# Fitting an antibody to a Nif11 domain-containing protein

The target was a Nif11 domain-containing protein, possibly a single domain of a larger chain. Its binding site was mostly helical, with charged side chains lying among aromatic and other nonpolar ones.

Target sequence: MQPTPMTQTDAAVFGRLIKPDHSDFSPTAAREILSLQFDDDDKARMHQLSLKAQEGTLTPDEQAEIESYRRAGYMLGVLWSKARLSLSRAGLGAANGHHT

The starting binder was an antibody Fv: VH: EVQLQESGPSLVKPSQTLSLTCSVTGDFITFYFWSWIRKFPGNKLEYMGYIGLGGNTDYHPSLKSRISITRDTSKNQHYLQLSSVTTEDTATYYCANHQNEYWGEGTLVTVSA VL: DIVLTQSPATLSVTPGDSVSLSCRASQSIEKYLHWYQQKSHESPRLLIKYASTRASGIPSRFSGSGSGTDFTLSINSVETEDFGMYFCQQDYDVLLTFGGGTKLEIK

Predicted starting complex, target first:
């Protein structure tokens, strides 16, 4: 519920580092990045924490934990966006050169 | 569990715009990537496109002139608009997350005069 | 576009039989092939990702194999709950495409 230091510091720093509007991942790297995801234990824990958040029963430690998942998910989403852009741009460039 | 639910009209007239909403609950960290897939009569599946965190979209080439995928992150929702529909757009429409692990229940949209 | 061709279109079997479903790609897609099951009136369910990795909660009677252009979904000892449609899908290219499906039905 509480938005966070994430918007002003972590998110901005990640955006400047990763540059998700640039298309410079190789296709191989982009495909591997797109395959990243939380494992089953983390998905189950995220679900638990989400239910507790809806009920208003998060402890302070659990509030910190759900914020950690939120930050990790945001970073992964930025990486995924760059990866898809990189694949799209590689397909356009390859189409012009592939037939020669 | 992430839960996705499509909503919108079940009947649309030819030449109108089909507008659908995908509401996402249960896991907010996976909503950065959202896609739309449709299943035609006869069981043919077609990936329509996606929208990512930065607002980047990528659409099926055959739909590019008619499709728009948008989002409202404050509502945790994604939207599909498909303009100038014909009876060939009759299908069950699904929203899904990245890697198609979580799918909505699907909503049948019939395009008929 | 990367075309995925599934065969056979329909497979009629008795519970207890073991079956193999084929998916062939029009170009190499390496390991980037995924399998889905869709039963009547349900959403698709991810079974196998990256050619051979079972998704969470999928019974061990389902297995996948192959790479490049030829892929197989195997079901060892089909159960009555397994009847339905099976689709392959690739994400090697940014434009995701699906196969035409194989219907697994009771003989």
């Amino acid at each position: 519920m509480q938005p966070t230091p994430m918007t002003q510091t972590d998110a901005a720093v990640f955006g400047r580092l990763i540059k998700p509007d640039h298309s410079d991942f190789s296709p191989t790297a982009a495909r591997e990045i797109l395959s990243l995801q939380f494992d089953d234990d983390d998905k189950a824990r995220m679900h638990q924490l989400s239910l507790k958040a809806q009920e208003g029963t998060l402890t302070p430690d659990e509030q910190a934990e759900i914020e950690s998942y939120r930050r990790a998910g945001y970073m992964l989403g930025v990486l995924w966006s760059k990866a898809r852009l990189s694949l799209s741009r590689a397909g356009l460039g390859a189409a012009n050169g592939h037939h020669t | 569990e992430v839960q996705l639910q499509e909503s919108g009209p079940s009947l649309v007239k030819p030449s109108q715009t089909l507008s659908l909403t995908c509401s996402v609950t249960g896991d907010f960290i996976t909503f950065y990537f959202w896609s739309w897939i449709r299943k035609f009569p006869g069981n043919k599946l077609e990936y329509m496109g996606y929208i990512g965190l930065g607002g980047n979209t990528d659409y099926h080439p055959s739909l590019k002139s008619r499709i728009s995928i948008t989002r409202d992150t404050s509502k945790n929702q994604h939207y599909l608009q498909l303009s100038s529909v014909t009876t060939e757009d009759t299908a069950t429409y699904y929203c899904a997350n990245h890697q198609n692990e979580y799918w909505g229940e699907g909503t049948l949209v019939t395009v008929s005069a | 576009d990367i075309v995925l061709t599934q065969s056979p279109a329909t497979l009629s079997v008795t519970p207890g039989d073991s079956v193999s479903l084929s998916c062939r790609a029009s170009q190499s897609i390496e390991k980037y092939l995924h399998w889905y099951q869709q039963k009547s009136h349900e959403s698709p369910r991810l079974l196998i990702k990256y050619a051979s990795t079972r998704a969470s909660g999928i019974p061990s009677r389902f297995s996948g194999s192959g790479s490049g252009t030829d892929f197989t979904l195997s079901i060892n000892s089909v159960e009555t709950e397994d009847f339905g449609m099976y689709f392959c899908q690739q994400d090697y290219d940014v434009l995701l495409t699906f196969g035409g499906g194989t219907k697994l039905e009771i003989k």

All structures and binding changes here came from a computational model that assessed predicted interfaces, and none was measured. Residues are numbered sequentially along each chain, not by an antibody scheme. Each design was built on and compared with the best so far, called the parent sequence.

## The light chain at target Arg31 and Glu32

The first design changed light-chain tyrosine 32 to phenylalanine and tyrosine 92 to glutamine. As I read the prediction, this was a large loss for binding. Both tyrosines had rested against target Arg31. Light-chain Tyr32 had also hydrogen-bonded to target Glu32, and light-chain Tyr92 had a backbone hydrogen bond with Arg31. Phenylalanine lacks the hydroxyl and glutamine the ring, but with no reliable model of the new complex, neither could be singled out.

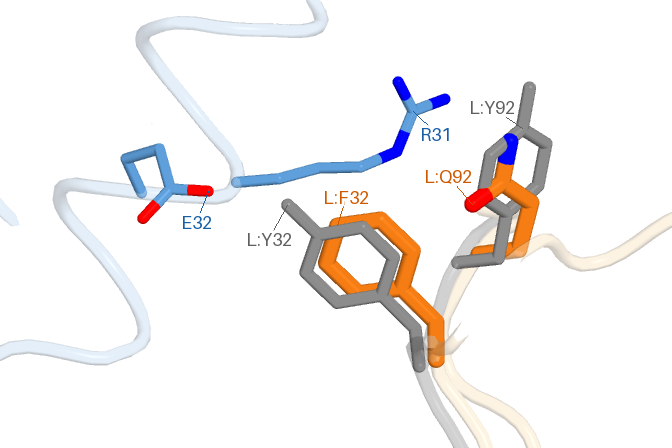
Light-chain tyrosine 32 to phenylalanine and tyrosine 92 to glutamine, laid onto the parent's pose, with old side chains gray, new ones orange, and target Arg31 and Glu32 blue. Dashes in these pictures mark polar contacts in a single prediction; the text follows the consensus of the predictions, so the two can differ.

## Loops along the target's helices

Next came heavy-chain glycine 52 to lysine: predicted binding went down. The glycine had only grazed target Ser81, and the variant could not be placed with confidence. A long, positive side chain may have been crowded there, or repelled by nearby target Arg84.

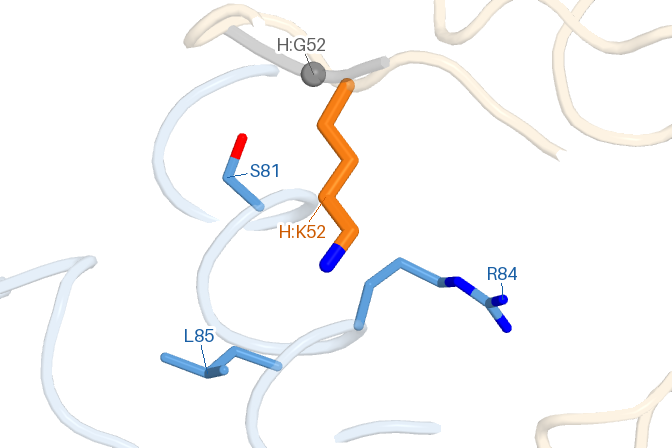
Heavy-chain glycine 52 to lysine, beside target Ser81, Arg84 and Leu85.

With heavy-chain phenylalanine 28 to tyrosine, heavy-chain tyrosine 102 to aspartate and light-chain tyrosine 50 to valine, the variant's predicted affinity decreased sharply. Heavy-chain Phe28 had brushed target Arg70, heavy-chain Tyr102 had no lasting contact, and light-chain Tyr50 had leaned on target Ser35. Losing that last ring was a possible cause, though the new pose was too uncertain to tell.

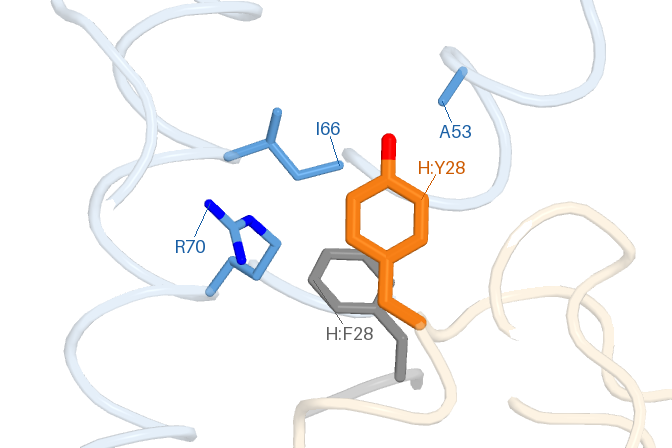
Heavy-chain phenylalanine 28 to tyrosine, with target Ala53, Ile66 and Arg70.

In this binder, changing heavy-chain tyrosine 32 to lysine, phenylalanine 33 to tryptophan and leucine 53 to glycine left computed binding about the same. The lysine skimmed target Met46, whereas the tyrosine had skimmed Gly73 and Gly77. The tryptophan kept target Trp80 but traded Arg84 for Gly77, and the glycine gave up leucine's contacts with target Val78 and Ser81. The binder also shifted, bringing heavy-chain Phe28 and Phe31 against target Ser50 and Tyr69, which perhaps offset the losses. The parent sequence stayed.

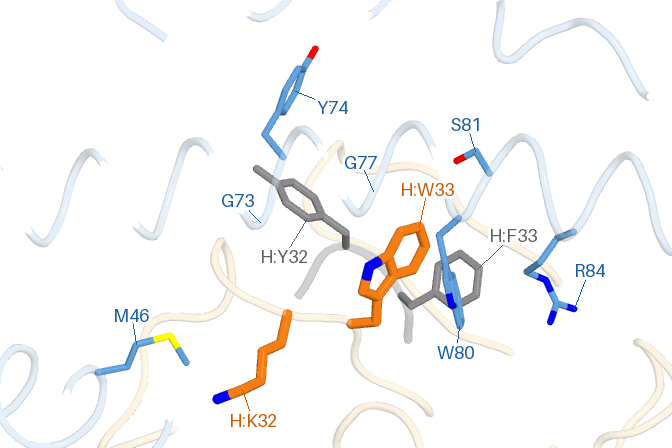
Heavy-chain phenylalanine 33 to tryptophan and tyrosine 32 to lysine, near target Met46, Gly77, Trp80 and Arg84.

As for light-chain tyrosine 32 to threonine, the binder ended up with far worse predicted binding. No dependable pose emerged, but this change came alone. Threonine has a hydroxyl too, yet was probably too short to reach target Glu32 or cover Arg31 as the tyrosine had.

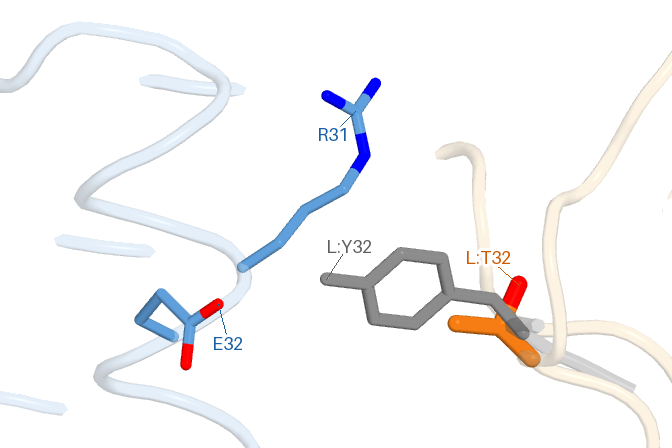
Light-chain tyrosine 32 to threonine, facing target Arg31 and Glu32.

The way I saw it, heavy-chain phenylalanine 33 to isoleucine was a non-event for predicted binding. Isoleucine still sat against target Trp80, although it lost the ring's contact with Arg84. A nonpolar side chain apparently sufficed without being aromatic. The change was not kept.

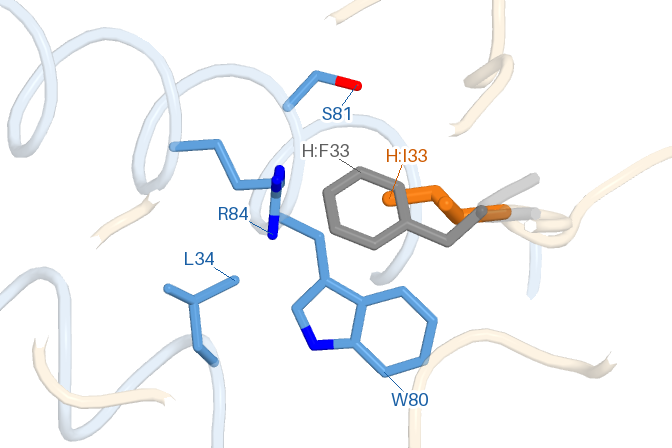
Heavy-chain phenylalanine 33 to isoleucine, among target Leu34, Trp80, Ser81 and Arg84.

Then came heavy-chain glycine 26 to arginine with light-chain tyrosine 92 to aspartate: modelled binding went down steeply. The glycine had lightly touched target His47 and Ser50, where arginine may have been too bulky. Aspartate offered a complementary charge to target Arg31 but removed the ring that had lain against it. Without a trustworthy pose, the cause remained open.

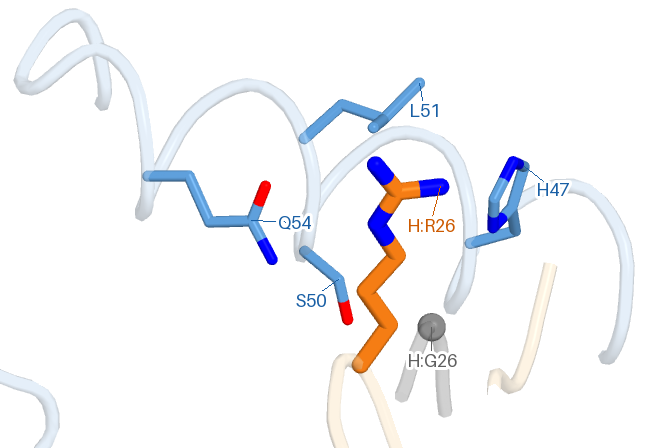
Heavy-chain glycine 26 to arginine, near target His47, Ser50, Leu51 and Gln54.

## Both chains around target Arg84 and Arg31

For the variant with heavy-chain aspartate 27 to glutamate, light-chain valine 94 to threonine and light-chain leucine 96 to glutamate, predicted affinity increased. Light-chain Leu96 had scarcely reached target Arg84, whereas the glutamate formed a salt bridge with it. Light-chain Thr94 lay against target Arg84 and Leu87, without valine's backbone hydrogen bond to Arg84 or its contact with Ser88. Heavy-chain position 27 lost a faint touch on target Ser50.

The new charge pair was the likeliest explanation, though it was not tested alone. All three changes entered the parent sequence.

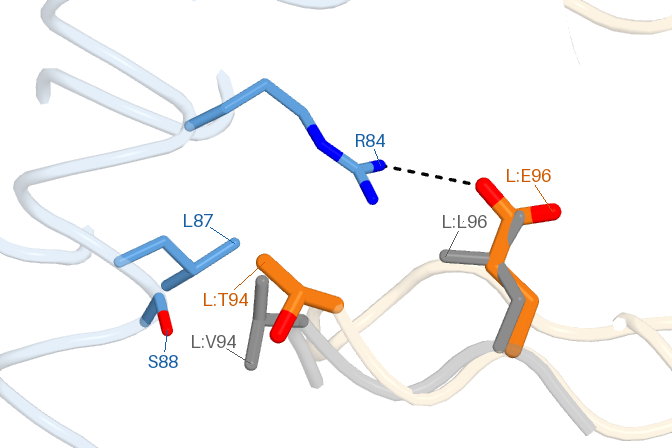
Light-chain valine 94 to threonine and leucine 96 to glutamate, with target Arg84, Leu87 and Ser88.

In this new parent, heavy-chain histidine 98 to isoleucine with light-chain tyrosine 32 to arginine greatly reduced predicted binding. The histidine had hydrogen-bonded to the backbone of target Leu34 and rested on Trp80. Isoleucine's side chain cannot make that bond, and arginine would put a positive charge beside target Arg31. Either could have hurt, and the model settled on no clear arrangement.

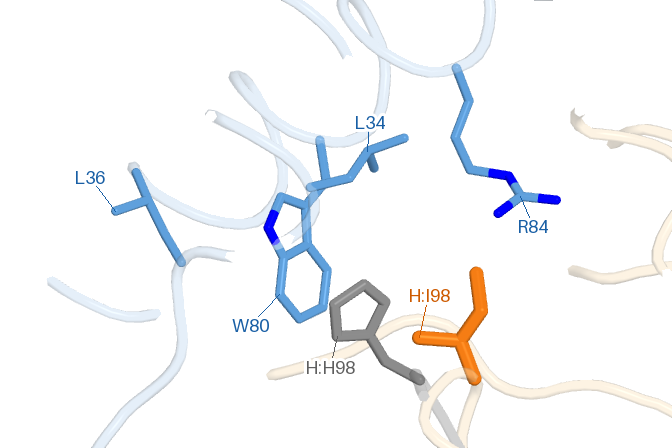
Heavy-chain histidine 98 to isoleucine, among target Leu34, Leu36, Trp80 and Arg84.

As for heavy-chain phenylalanine 33 to histidine, together with light-chain lysine 49 to serine and tyrosine 92 to serine, the binder was predicted to bind far worse. The phenylalanine had nestled against target Leu34, Trp80 and Arg84, while the lysine had only grazed Gln37. The new contacts could not be read reliably. Histidine may have been too polar for its surroundings, or serine too small to replace the tyrosine on target Arg31.

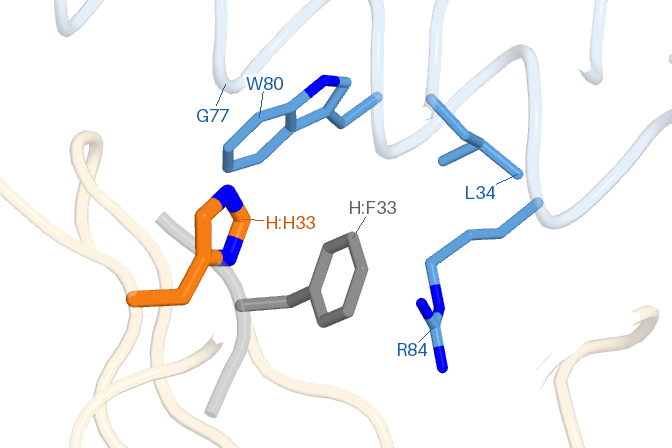
Heavy-chain phenylalanine 33 to histidine, with target Leu34, Gly77, Trp80 and Arg84.

Another design combined heavy-chain tyrosine 50 to asparagine, heavy-chain leucine 53 to aspartate and light-chain tyrosine 92 to threonine. To my eye, it was a major loss for computed binding. The tyrosines had pressed on target Arg84 and Arg31, respectively, and the leucine on target Tyr74 and Gly77. Burying a charge on that uncharged patch would probably be costly, but the pose was unresolved and the changes could not be separated.

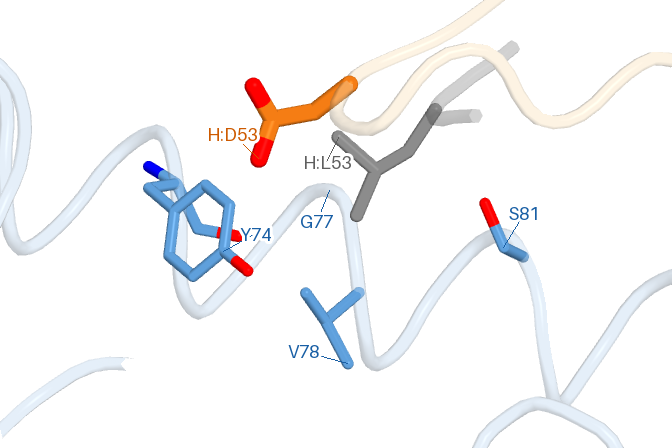
Heavy-chain leucine 53 to aspartate, beside target Tyr74, Gly77, Val78 and Ser81.

A note on light-chain tyrosine 32 to glutamate: predicted binding went down a long way. Glutamate might in principle pair with target Arg31, but no convincing pose appeared. It removed the ring and replaced a hydrogen-bond donor to target Glu32 with a like charge. As with threonine, the result suggested that tyrosine's shape and reach mattered.

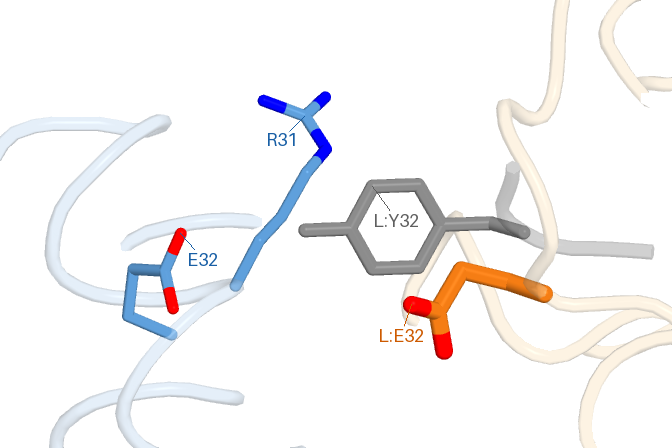
Light-chain tyrosine 32 to glutamate, facing target Arg31 and Glu32.

With heavy-chain tyrosine 50 to aspartate and asparagine 56 to glutamine, the variant's modelled affinity increased. Where the tyrosine had simply leaned on target Arg84, aspartate made a salt bridge. The glutamine kept a light touch on target Ser81 and also brushed Pro20. Elsewhere, heavy-chain Asp58 gained a hydrogen bond to target Ser88, and heavy-chain Glu27 met target His47. More negative charge around Arg84 plausibly helped, although neither change was isolated. Both were carried forward.

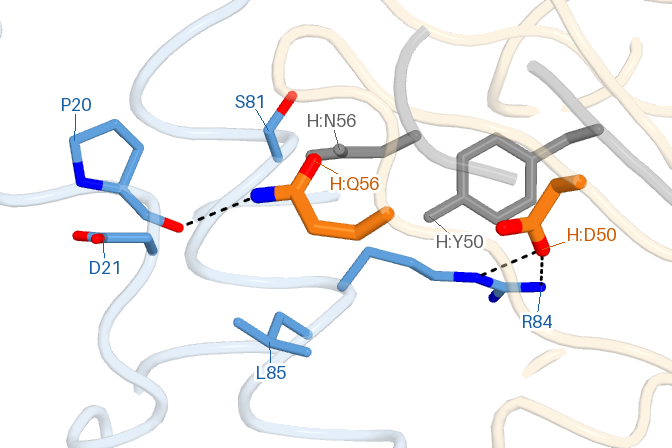
Heavy-chain tyrosine 50 to aspartate and asparagine 56 to glutamine, near target Pro20, Ser81 and Arg84.

## The first heavy-chain loop

In this binder, heavy-chain isoleucine 29 to tyrosine strongly boosted predicted binding. The isoleucine had sat against target Phe38 and Gly73, yet the tyrosine made no consistent target contact, so its own contacts did not explain the gain. The binder moved, and heavy-chain Glu27 left target Met46 and His47 to lie against Ala53 and Ile66, with a backbone hydrogen bond to Ser50. The tyrosine may have acted indirectly by reseating the loop. It joined the parent sequence.

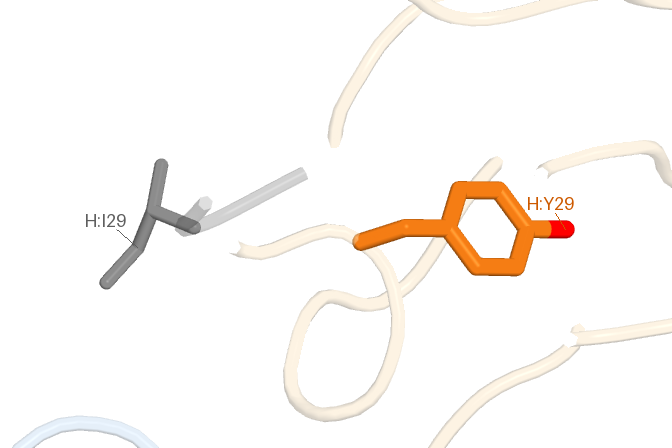
Heavy-chain isoleucine 29 to tyrosine, with the old binder laid onto the new pose and no target residue close enough to draw.

As for heavy-chain phenylalanine 28 to methionine with light-chain aspartate 93 to glycine, the binder ended up binding worse in the prediction. The phenylalanine had fitted among target Met46, Ile66, Tyr69 and Arg70, and methionine kept only Met46 and Ile66. Neighbouring heavy-chain Glu27 also lost its hydrogen bond to target Ser50 and its contact with Ala53. Light-chain position 93 was marginal to the interface before and after, so the missing ring seemed the likelier cause.

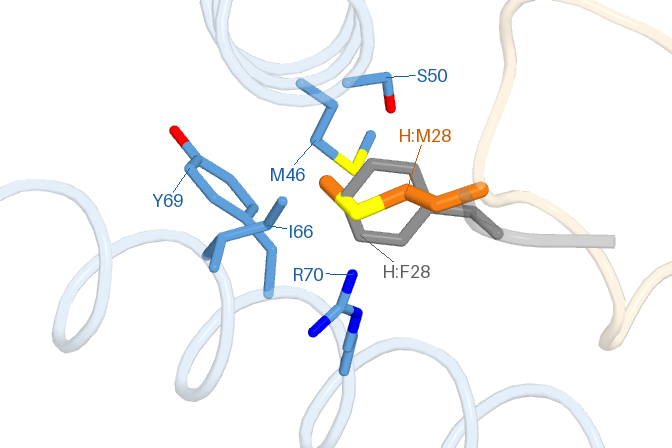
Heavy-chain phenylalanine 28 to methionine, among target Met46, Ser50, Ile66, Tyr69 and Arg70.

The next design changed heavy-chain glutamate 27 to tyrosine, heavy-chain phenylalanine 31 to leucine and light-chain tyrosine 50 to leucine. By my reading, it was a loss for predicted binding. In a shifted pose, heavy-chain Tyr27 still touched target Ser50 but lacked glutamate's salt bridge to Arg70. Heavy-chain Leu31 held none of the ring's contacts with target Phe38, Gly73, Tyr74 and Trp80, and light-chain Leu50 hardly reached target Ser35. Any of these could have contributed.

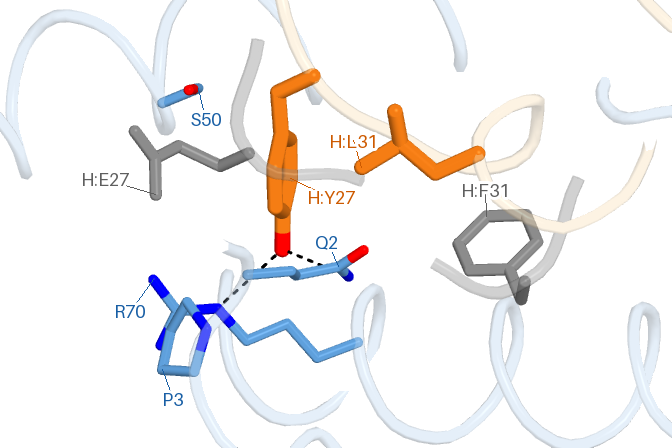
Heavy-chain glutamate 27 to tyrosine and phenylalanine 31 to leucine, with the old binder laid onto the new pose near target Gln2, Pro3, Ser50 and Arg70.

## The third heavy-chain loop at target Lys43

A note on heavy-chain glutamate 101 to glutamine: computed binding went down. Glutamate had made a salt bridge with target Lys43 and a hydrogen bond to Gln37, whereas glutamine only hydrogen-bonded to Lys43. Heavy-chain Gln99 also lost its bond to the backbone of target Leu36. Because glutamate and glutamine are nearly the same size, the charge was probably what mattered.

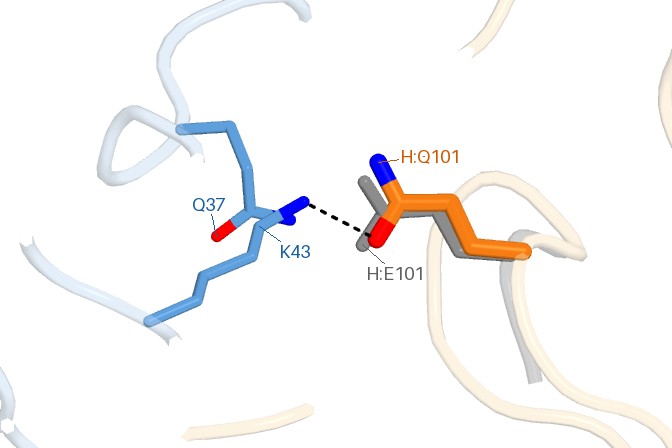
Heavy-chain glutamate 101 to glutamine, beside target Gln37 and Lys43.

## The whole interface

The best design, predicted to bind far better than the start, carried heavy-chain Glu27, Tyr29, Asp50 and Gln56 with light-chain Thr94 and Glu96. Its interface was modelled with confidence.

Final sequence: VH: EVQLQESGPSLVKPSQTLSLTCSVTGEFYTFYFWSWIRKFPGNKLEYMGDIGLGGQTDYHPSLKSRISITRDTSKNQHYLQLSSVTTEDTATYYCANHQNEYWGEGTLVTVSA VL: DIVLTQSPATLSVTPGDSVSLSCRASQSIEKYLHWYQQKSHESPRLLIKYASTRASGIPSRFSGSGSGTDFTLSINSVETEDFGMYFCQQDYDTLETFGGGTKLEIK

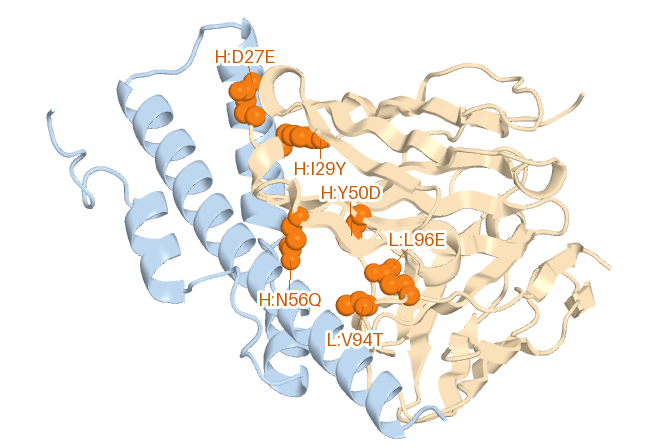
The final complex, with the target pale blue, the binder pale orange and side chains that differ from the start as orange spheres.

The predictions favored acidic partners for several of the target's positive charges. Heavy-chain Asp50 and Asp58 paired with target Arg84, heavy-chain Glu101 with target Lys43, and heavy-chain Glu27 with target Arg70. Light-chain Glu96 bridged to Arg84 when introduced, though that bridge was not among the final contacts. Target Arg31 was different: it was best served by light-chain Tyr32 and Tyr92. Every design replacing either fared far worse, although only position 32 was changed alone.

Along the helices, the predictions favored aromatic rings at heavy-chain 28 and 31, on evidence from combined changes, and a sizeable nonpolar side chain at heavy-chain 33 against target Trp80. They also favored tyrosine at heavy-chain 29, even without a steady contact of its own. They argued against lysine at heavy-chain 52, against neutralizing heavy-chain Glu101 and, most strongly, against giving up the light-chain tyrosine that spanned target Arg31 and Glu32.